Mutating an antibody Fv against an Arthrobacter Amphi-Trp protein

The starting design was an antibody Fv sitting against a helix, a strand and a C-terminal loop of an Amphi-Trp domain-containing protein from Arthrobacter. All structures and binding outcomes here were computed, not measured.

Target: MVRYSALEKASSKHPHDWGRAMASAMTKLAEAARIDGRDLEHDFFFGEELQLRIDEDNDGVMVNLTWAAPETGGAPEDSAA

Starting design: VH: QVQLQESGPGLVKPSETLSLTCTVSGSSLSSLIIHWVRQPPGKGLEGLGVIYPGGVIVYNSALMSRVTISKDNSKSQVSLKMSSLTAADTAVYYCARGLKRGTLDVWGQGTTVTVSS VL: DIQMTQSPSSLSASLGDRVTISCSASQGISNYLNWYQQKPDGTVKLLIYYTSKLQSGVPSRFSGSGSGTDYTLTISSLQPEDIATYYCQQYNSYPLTFGGGTKLEIK

This is the structural model for those sequences.
């Protein structure tokens, strides 16, 4: 089980102000997964379960989005990132 | 040529927090995959975690409650912090550039950390 | 976690000898196996990746082979600069795990 974690800061403690941070975190997770050769067709996690943790951070929050990806034997040929 | 250099305190006390820095030169840190790896005396190498170009982290699950990896692209620095130190954390600590998914093709010199009263 | 076992733990050989170092994984790793060289001063470099692919700048006397659980690093003709400790490392699954090392010395 491989756990990818993306952290984003939002400057507000009101939940409807967290959407940009959430979208950014999800995009970063997808990019890391593609670097690892995971078979994602888009920057989406359709059908995947993601864990969201919200912690206070000054006048806002830290958004931690975690994806517990399955192990895969199909890692791509090594190359520079 | 990408070059990596670790820096840190050398000697730290139990229960304190270790703070190490990996300084990257020869390429933009924003495009690199960076791993932290340690080697306790007389033991094998142990991966601590990896930080991806976008800042996504994968931690070693055995250590994730104590370890934080972060970076500052503008300073070309990757940071490792490890809390609640014990003697078992005595090791040489390396940073290394990763190729996709765990091949480590460029290594720093390593920095020795001793955790002792 | 995948356990990596290296043998021998240390080795003495003469210049020009063919040297073989073994690495065994606790389960199949599908050729996701690297070899590293750690010099006495602690510097580490990649020698071989994906079982048998030679890293750029590494002398051709180094080669790797294996499959499944059993892997081998070979130095075809030992040179003085090959004094080092050699480590295997799997990247089939996290956490990345390394063998215990093989310390190579010249007689």
């Amino acid at each position: 089980m491989v756990r990818y974690s993306a952290l984003e800061k939002a400057s507000s403690k009101h939940p409807h102000d967290w959407g940009r941070a959430m979208a950014s975190a999800m995009t970063k997770l997808a990019e890391a997964a593609r670097i690892d050769g995971r078979d994602l067709e888009h920057d989406f996690f359709f059908g995947e379960e993601l864990q969201l943790r919200i912690d206070e951070d000054n006048d806002g929050v830290m958004v931690n989005l975690t994806w517990a990806a399955p192990e895969t034997g199909g890692a791509p040929e090594d190359s520079a990132a | 040529q990408v070059q990596l250099q670790e820096s840190g305190p050398g000697l730290v006390k139990p229960s304190e927090t270790l703070s190490l820095t990996c300084t990257v030169s020869g390429s933009s840190l924003s495009s690199l995959i960076i791993h932290w790896v340690r080697q306790p005396p007389g033991k094998g190498l142990e991966g601590l975690g990896v930080i991806y170009p976008g800042g996504v982290i994968v931690y070693n699950s055995a250590l994730m409650s104590r370890v934080t990896i972060s970076k500052d692209n503008s300073k070309s620095q990757v940071s490792l912090k490890m809390s609640s130190l014990t003697a078992a954390d005595t090791a040489v600590y390396y940073c290394a550039r990763g190729l996709k998914r765990g091949t480590l093709d460029v290594w720093g010199q390593g920095t020795t950390v001793t955790v002792s009263s | 976690d995948i356990q990596m076992t290296q043998s021998p733990s240390s080795l003495s050989a003469s210049l020009g000898d063919r040297v073989t170092i073994s690495c065994s994984a606790s389960q199949g790793i599908s050729n996701y196996l690297n070899w590293y060289q750690q010099k006495p001063d602690g510097t580490v470099k990649l020698l071989i990746y994906y079982t048998s692919k030679l890293q750029s700048g590494v002398p051709s006397r180094f080669s790797g082979s294996g499959s499944g659980t059993d892997y081998t690093l070979t130095i075809s003709s030992l040179q003085p600069e090959d004094i080092a400790t050699y480590y295997c490392q799997q990247y089939n699954s996290y956490p990345l795990t390394f063998g215990g090392g093989t310390k190579l010395e010249i007689k």

Numbering is sequential along the heavy chain (HC), light chain (LC) and target. CDR-H2 made most of the contacts, covering the target's helix between K28 and D36 and its strand from V2 to A6. HC R101 lay against target D36, while CDR-L3 reached target V2 and E71. Each step was compared with the parent, meaning the best design up to that point.

The first step was HC Y52V/V56I/I57L/V58A. Y52 had rested on target A32, I35 and D36, hydrogen-bonding to the last. V56 had nestled between helix and strand, I57 had paired its backbone with target S5, and V58 had covered target V2 and Y4. Predicted engagement of the target waned sharply. No reliable placement emerged, probably because so much of the main contact surface changed at once.

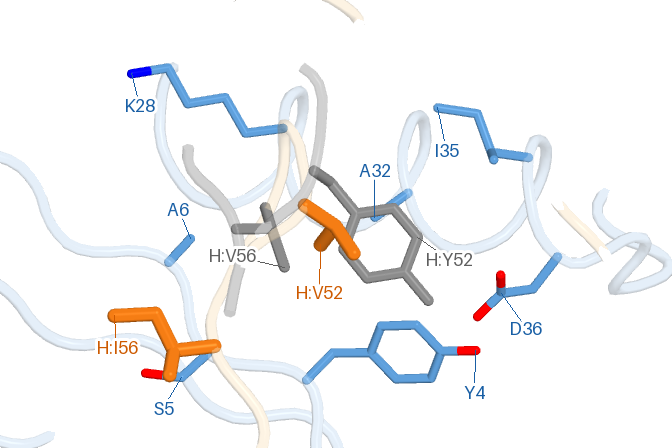
HC V56I and Y52V laid onto the parent's pose near target Y4, A32, I35 and D36, with old side chains gray, new ones orange and target residues blue. The close-ups each come from a single predicted structure, whose polar contacts are dashed; the text counts only contacts that most of the models share.

Next came LC Y50S, replacing a CDR-L2 tyrosine that only grazed target E77. This did not appreciably alter modelled binding, and the parent stayed. Serine grazed the same residue, suggesting that the ring had contributed little.

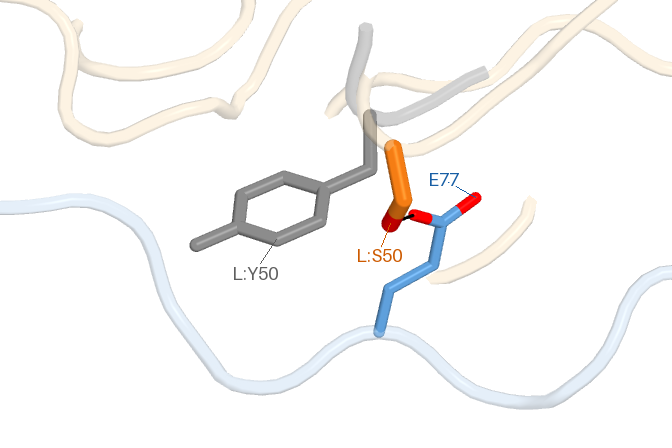
LC Y50S beside target E77.

HC Y52K was then combined with LC Y32L/Y50R. Y52 had lain along the helix, while the LC tyrosines had brushed target G73 to A75 and E77. The result was predicted to be a looser binder than the parent, in a different pose. K52 formed a salt bridge with target D36 but lost I35, L32 made no lasting contact, and R50 reached target S79 and A81. The charge pair may have been a poor trade for the ring's broad surface, though the mutations were not separated.

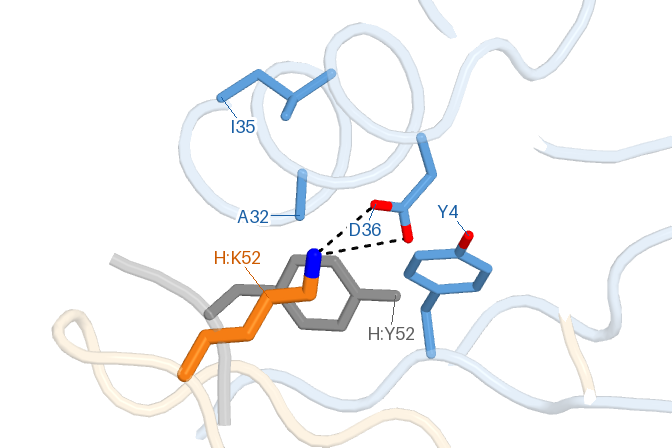
HC Y52K among target Y4, A32, I35 and D36.

HC G54E/V58F/Y59R/R101N altered two light contacts, G54 with target K28 and Y59 with target R3, along with V58 on the strand and R101 on target D36. Against the parent, the variant was predicted to bind far more weakly. There was no dependable pose to inspect. Phenylalanine may have crowded the strand, but any of the four could have been responsible.

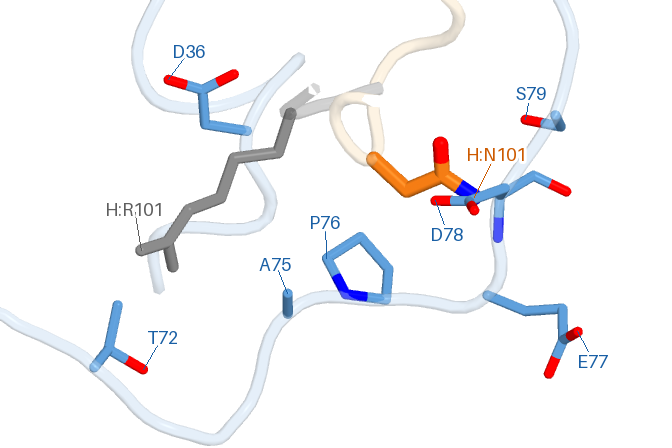
HC R101N laid onto the parent's pose near target D36, T72 and A75 to S79.

HC L99D changed a CDR-H3 leucine that just reached target D78. Per the model, binding moved steeply downward, and the complex could not be placed with confidence. A carboxylate close to target E77 and D78 would plausibly be repelled, although disruption of CDR-H3 itself was also possible.

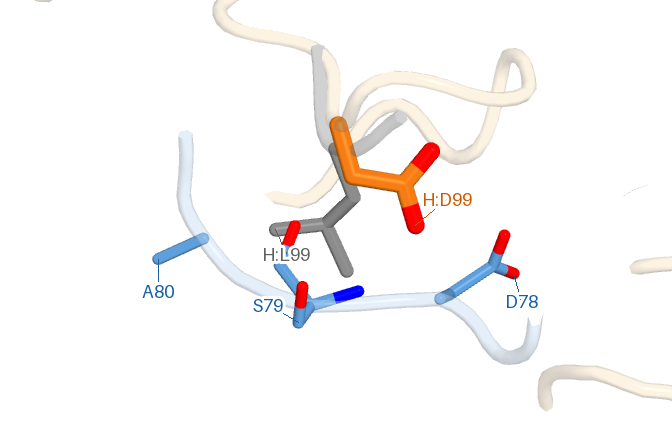
HC L99D laid onto the parent's pose near target D78, S79 and A80.

HC I57V trimmed a methyl group from the residue whose backbone hydrogen-bonded to target S5. Predicted engagement intensified, and this variant became the parent. Valine kept the same bond, so the contacts did not explain the gain. Both residues are beta-branched and suit an extended backbone.

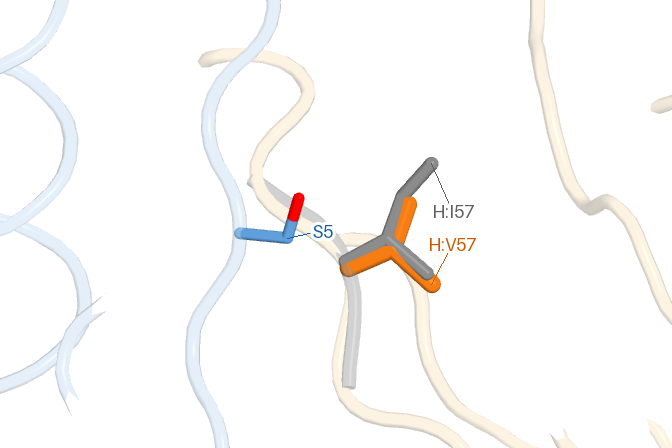
HC I57V alongside target S5.

The following step paired HC L99M/K100G/T103I with LC Y94K. In the new parent, L99 had leaned on target S79 and A80, K100 had skimmed target I35, E77 and D78, T103 had skimmed D78, and LC Y94 had rested on target V2. The set boosted modelled binding, and all four mutations were carried forward. LC K94 held on to V2 and added a salt bridge with target D36, while HC I103 settled against target A80. HC M99 had no stable contact, G100 only brushed target I35, and LC Y32 lost target A75. Lysine's hydrocarbon stem and charged tip seemed well matched to that spot, but its contribution was not isolated.

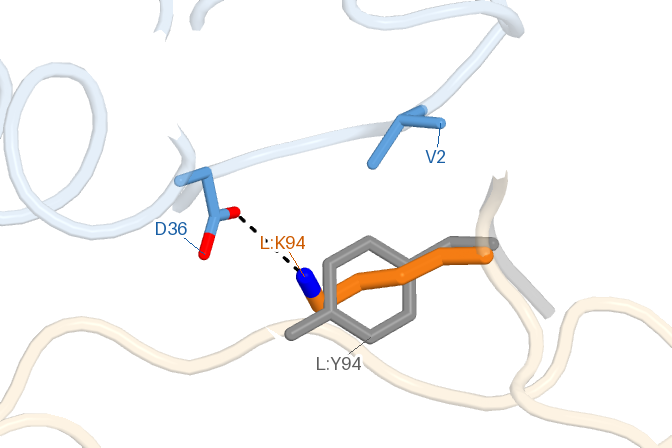
LC Y94K with target V2 and D36.

HC Y52L/G55Y was tried together with LC Q27N/Y49R. Besides the helix contacts of Y52, this involved G55, which grazed target S5, and LC Y49, which lay on target A80; Q27 had no regular partner. The variant was computed to be a much looser binder. The pose shifted, with L52 scarcely reaching target A32 and HC V56 losing target Y4, A6 and L29. Y55 gained packing and a backbone bond with target L7, R49 brushed target A81, and N27 stayed free. The new contacts apparently could not replace the lost hydrophobic ones.

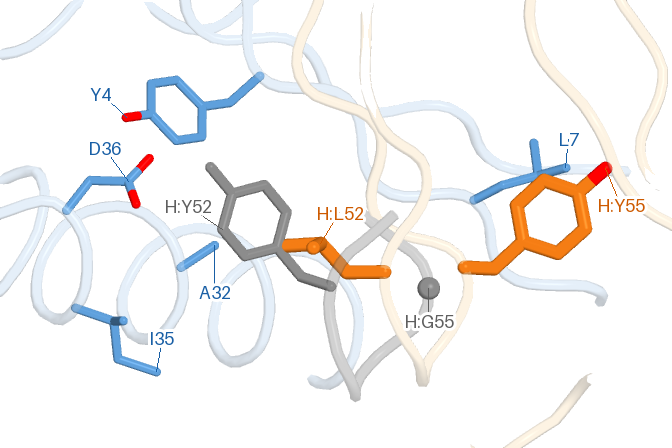
HC Y52L and G55Y near target Y4, L7, A32, I35 and D36.

HC Y59L came next, with LC Y50S/S93G. Y59 had no consistent contact, Y50 now brushed target D78, and S93 brushed target E71 and T72. Compared with the parent, this variant was predicted to bind more tightly, and it took over with all three mutations. The new residues made only glancing contacts, but HC R101 gained a hydrogen bond to the backbone of target G73, and LC D1 gained one with target E71. Smaller side chains may have let the target's loop settle closer. Y50S alone had been neutral in an earlier parent, and the credit could not be assigned.

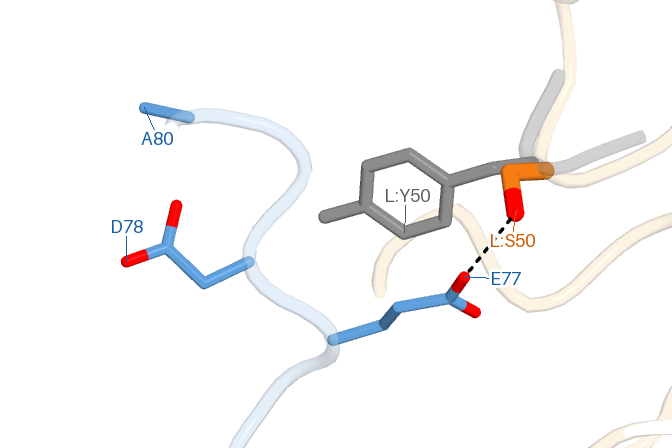
LC Y50S near target E77, D78 and A80.

HC G55Q put a side chain on the glycine at the edge of target S5. Per the model, binding went down. Glutamine still only grazed S5, but the pose moved: HC L59 and S61 formed backbone bonds with target R3 and M1, while HC I33, Y52 and V56 lost packing against target I35, D36 and Y4, respectively. Glycine probably allowed a CDR-H2 turn geometry that other residues adopt less easily.

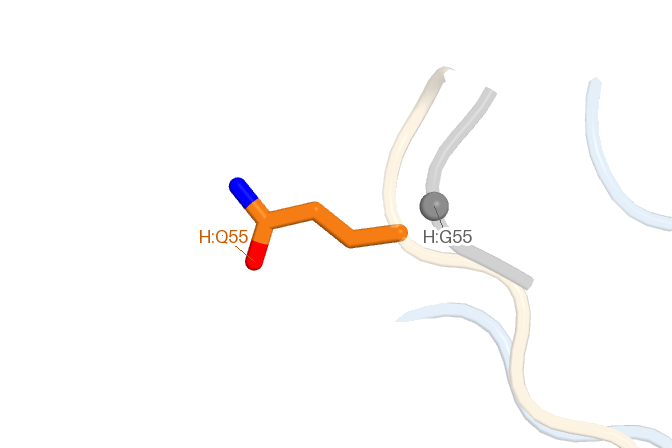
HC G55Q, with no target residue close enough to be drawn.

HC G55H was then joined by LC G93K/K94Q. Both glycines had touched the target lightly, whereas K94 had contacted target V2, the D36 carboxylate and the E71 backbone. Predicted engagement fell off greatly. H55 merely grazed target S5, and K93 bonded to the E71 backbone, but Q94 retained only V2. The pose shifted much as with G55Q, so the loss of that glycine and of the salt bridge may both have counted.

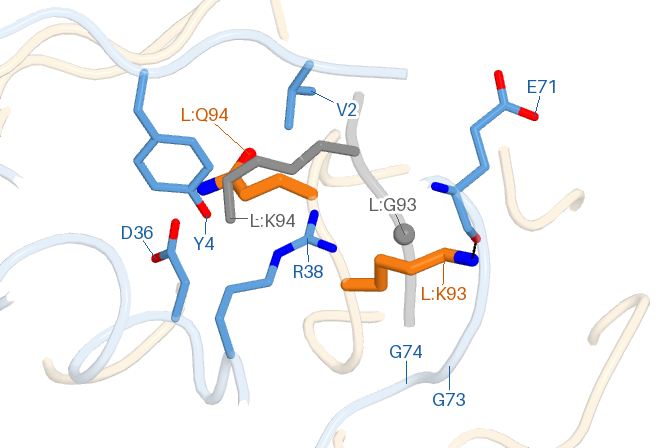
LC K94Q and G93K near target V2, D36, R38 and E71.

In HC I33N/Y52L with LC S50L, the outgoing I33 had pressed on target I35, Y52 had by now spanned target Y4 as well as the helix, and S50 had grazed target E77. The combination greatly reduced modelled binding. In a displaced pose, N33 lost its contact, L52 again hardly reached target A32, and L50 brushed target A80 and A81. Stripping the hydrophobic cover from target I35 was a likely cause.

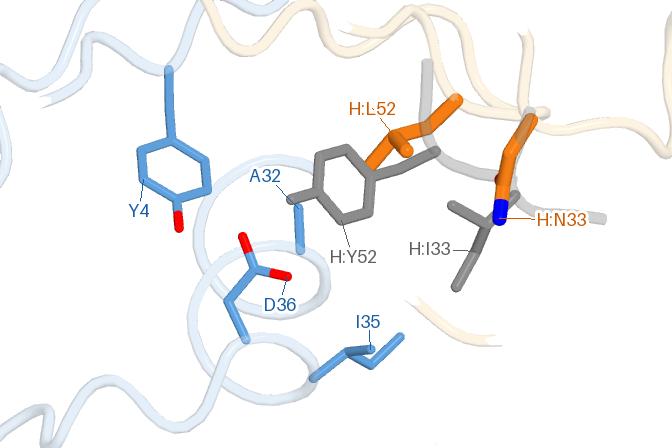
HC Y52L and I33N near target Y4, A32, I35 and D36.

HC I33M/Y52R with LC K94V replaced the same HC residues on the helix, plus the lysine paired with target D36. This was predicted to be a far looser binder than the parent. R52 made its own salt bridge to D36 but none of the tyrosine's packing, and M33 lost target I35. V94 touched target V2 and D36 and hydrogen-bonded with T72, while the pose shifted and HC V56 left target Y4 and A6. As with Y52K, charge did not seem to substitute for the ring.

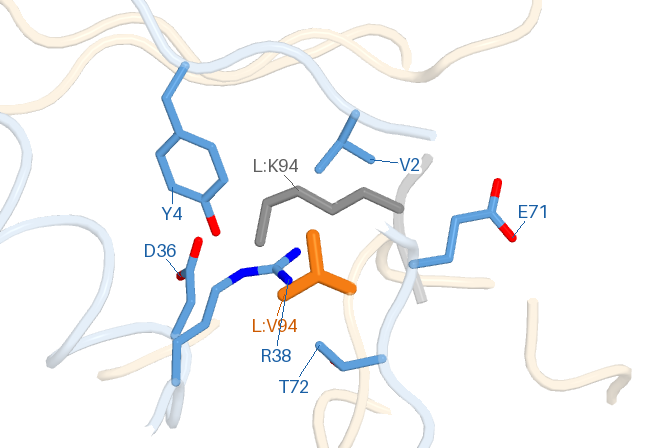
LC K94V near target V2, D36, E71 and T72.

HC V56Y/V58Y was combined with LC Y32M/Y91R. The valines had fitted against the target's strand, with V56 also on the helix. LC Y32 had lain over target P76 and E77, bonding to the loop's backbone, and Y91 had hydrogen-bonded to E77. The variant was predicted to bind much more weakly, and no trustworthy pose was found. Tyrosines were plausibly too bulky for the valine sites, and the LC mutations also removed hydroxyls available to the loop.

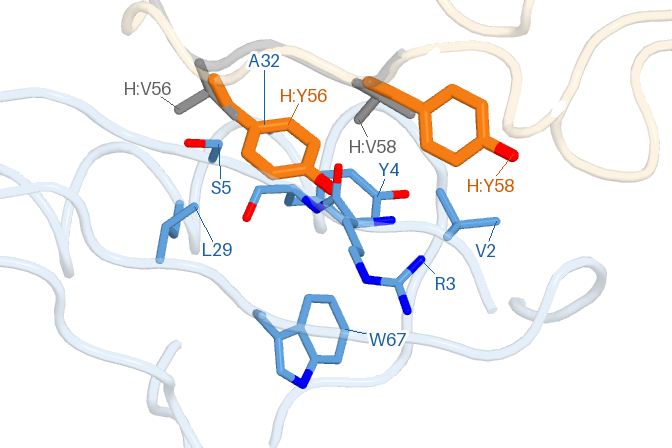
HC V56Y and V58Y laid onto the parent's pose near target V2 to S5, L29, A32 and W67.

HC Y52S on its own removed the ring lying across target Y4, A32, I35 and D36. Per the model, binding dropped a long way, leaving no credible placement. Serine has a hydroxyl but lacks the reach and surface of tyrosine. This isolated the importance of position 52, where every replacement tried had appeared in a weaker-ranked variant.

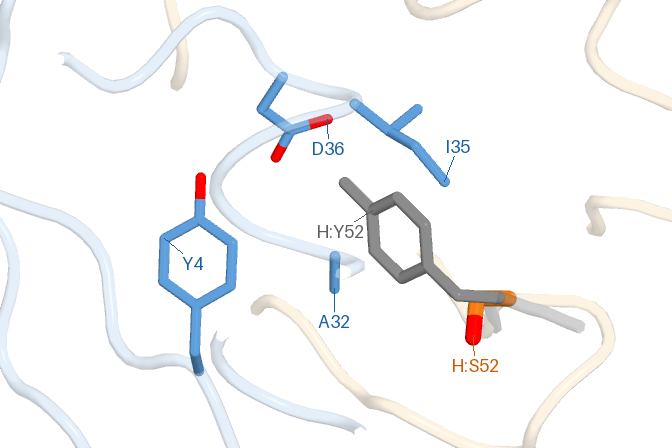
HC Y52S among target Y4, A32, I35 and D36.

The best design overall carried HC I57V/Y59L/L99M/K100G/T103I and LC Y50S/S93G/Y94K. It had a confidently modelled interface and was predicted to bind far better than the start.

Final design: VH: QVQLQESGPGLVKPSETLSLTCTVSGSSLSSLIIHWVRQPPGKGLEGLGVIYPGGVVVLNSALMSRVTISKDNSKSQVSLKMSSLTAADTAVYYCARGMGRGILDVWGQGTTVTVSS VL: DIQMTQSPSSLSASLGDRVTISCSASQGISNYLNWYQQKPDGTVKLLIYSTSKLQSGVPSRFSGSGSGTDYTLTISSLQPEDIATYYCQQYNGKPLTFGGGTKLEIK

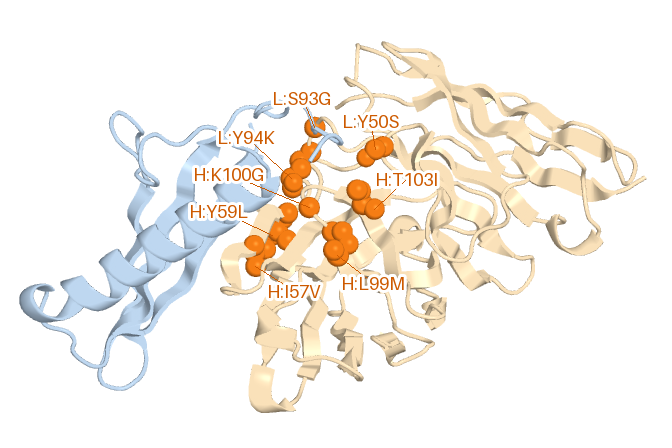
The whole final complex, with the target pale blue, the binder pale orange and side chains differing from the start as orange spheres.

For this target, the predictions favored a closely fitted CDR-H2. That meant tyrosine at HC 52 to cover the helix and bond to target D36, glycine at HC 55, and valine at HC 57 pairing with the S5 backbone. With support only from combined mutations, they also favored compact valines at HC 56 and 58 and isoleucine at HC 33 against target I35. Positive side chains at LC 94 and HC 101 suited the surroundings of target D36, and tyrosines at LC 32 and 91 held the loop around target E77.

The things to avoid, on these predictions, were an acid at HC 99, a side chain at HC 55, aromatic bulk at the valine sites, and trading the HC Y52 ring for a smaller or charged group. Extra backbone bonds near the target's N-terminus repeatedly accompanied weaker predicted binding when HC V56 lost target Y4, so the models favored preserving that packing.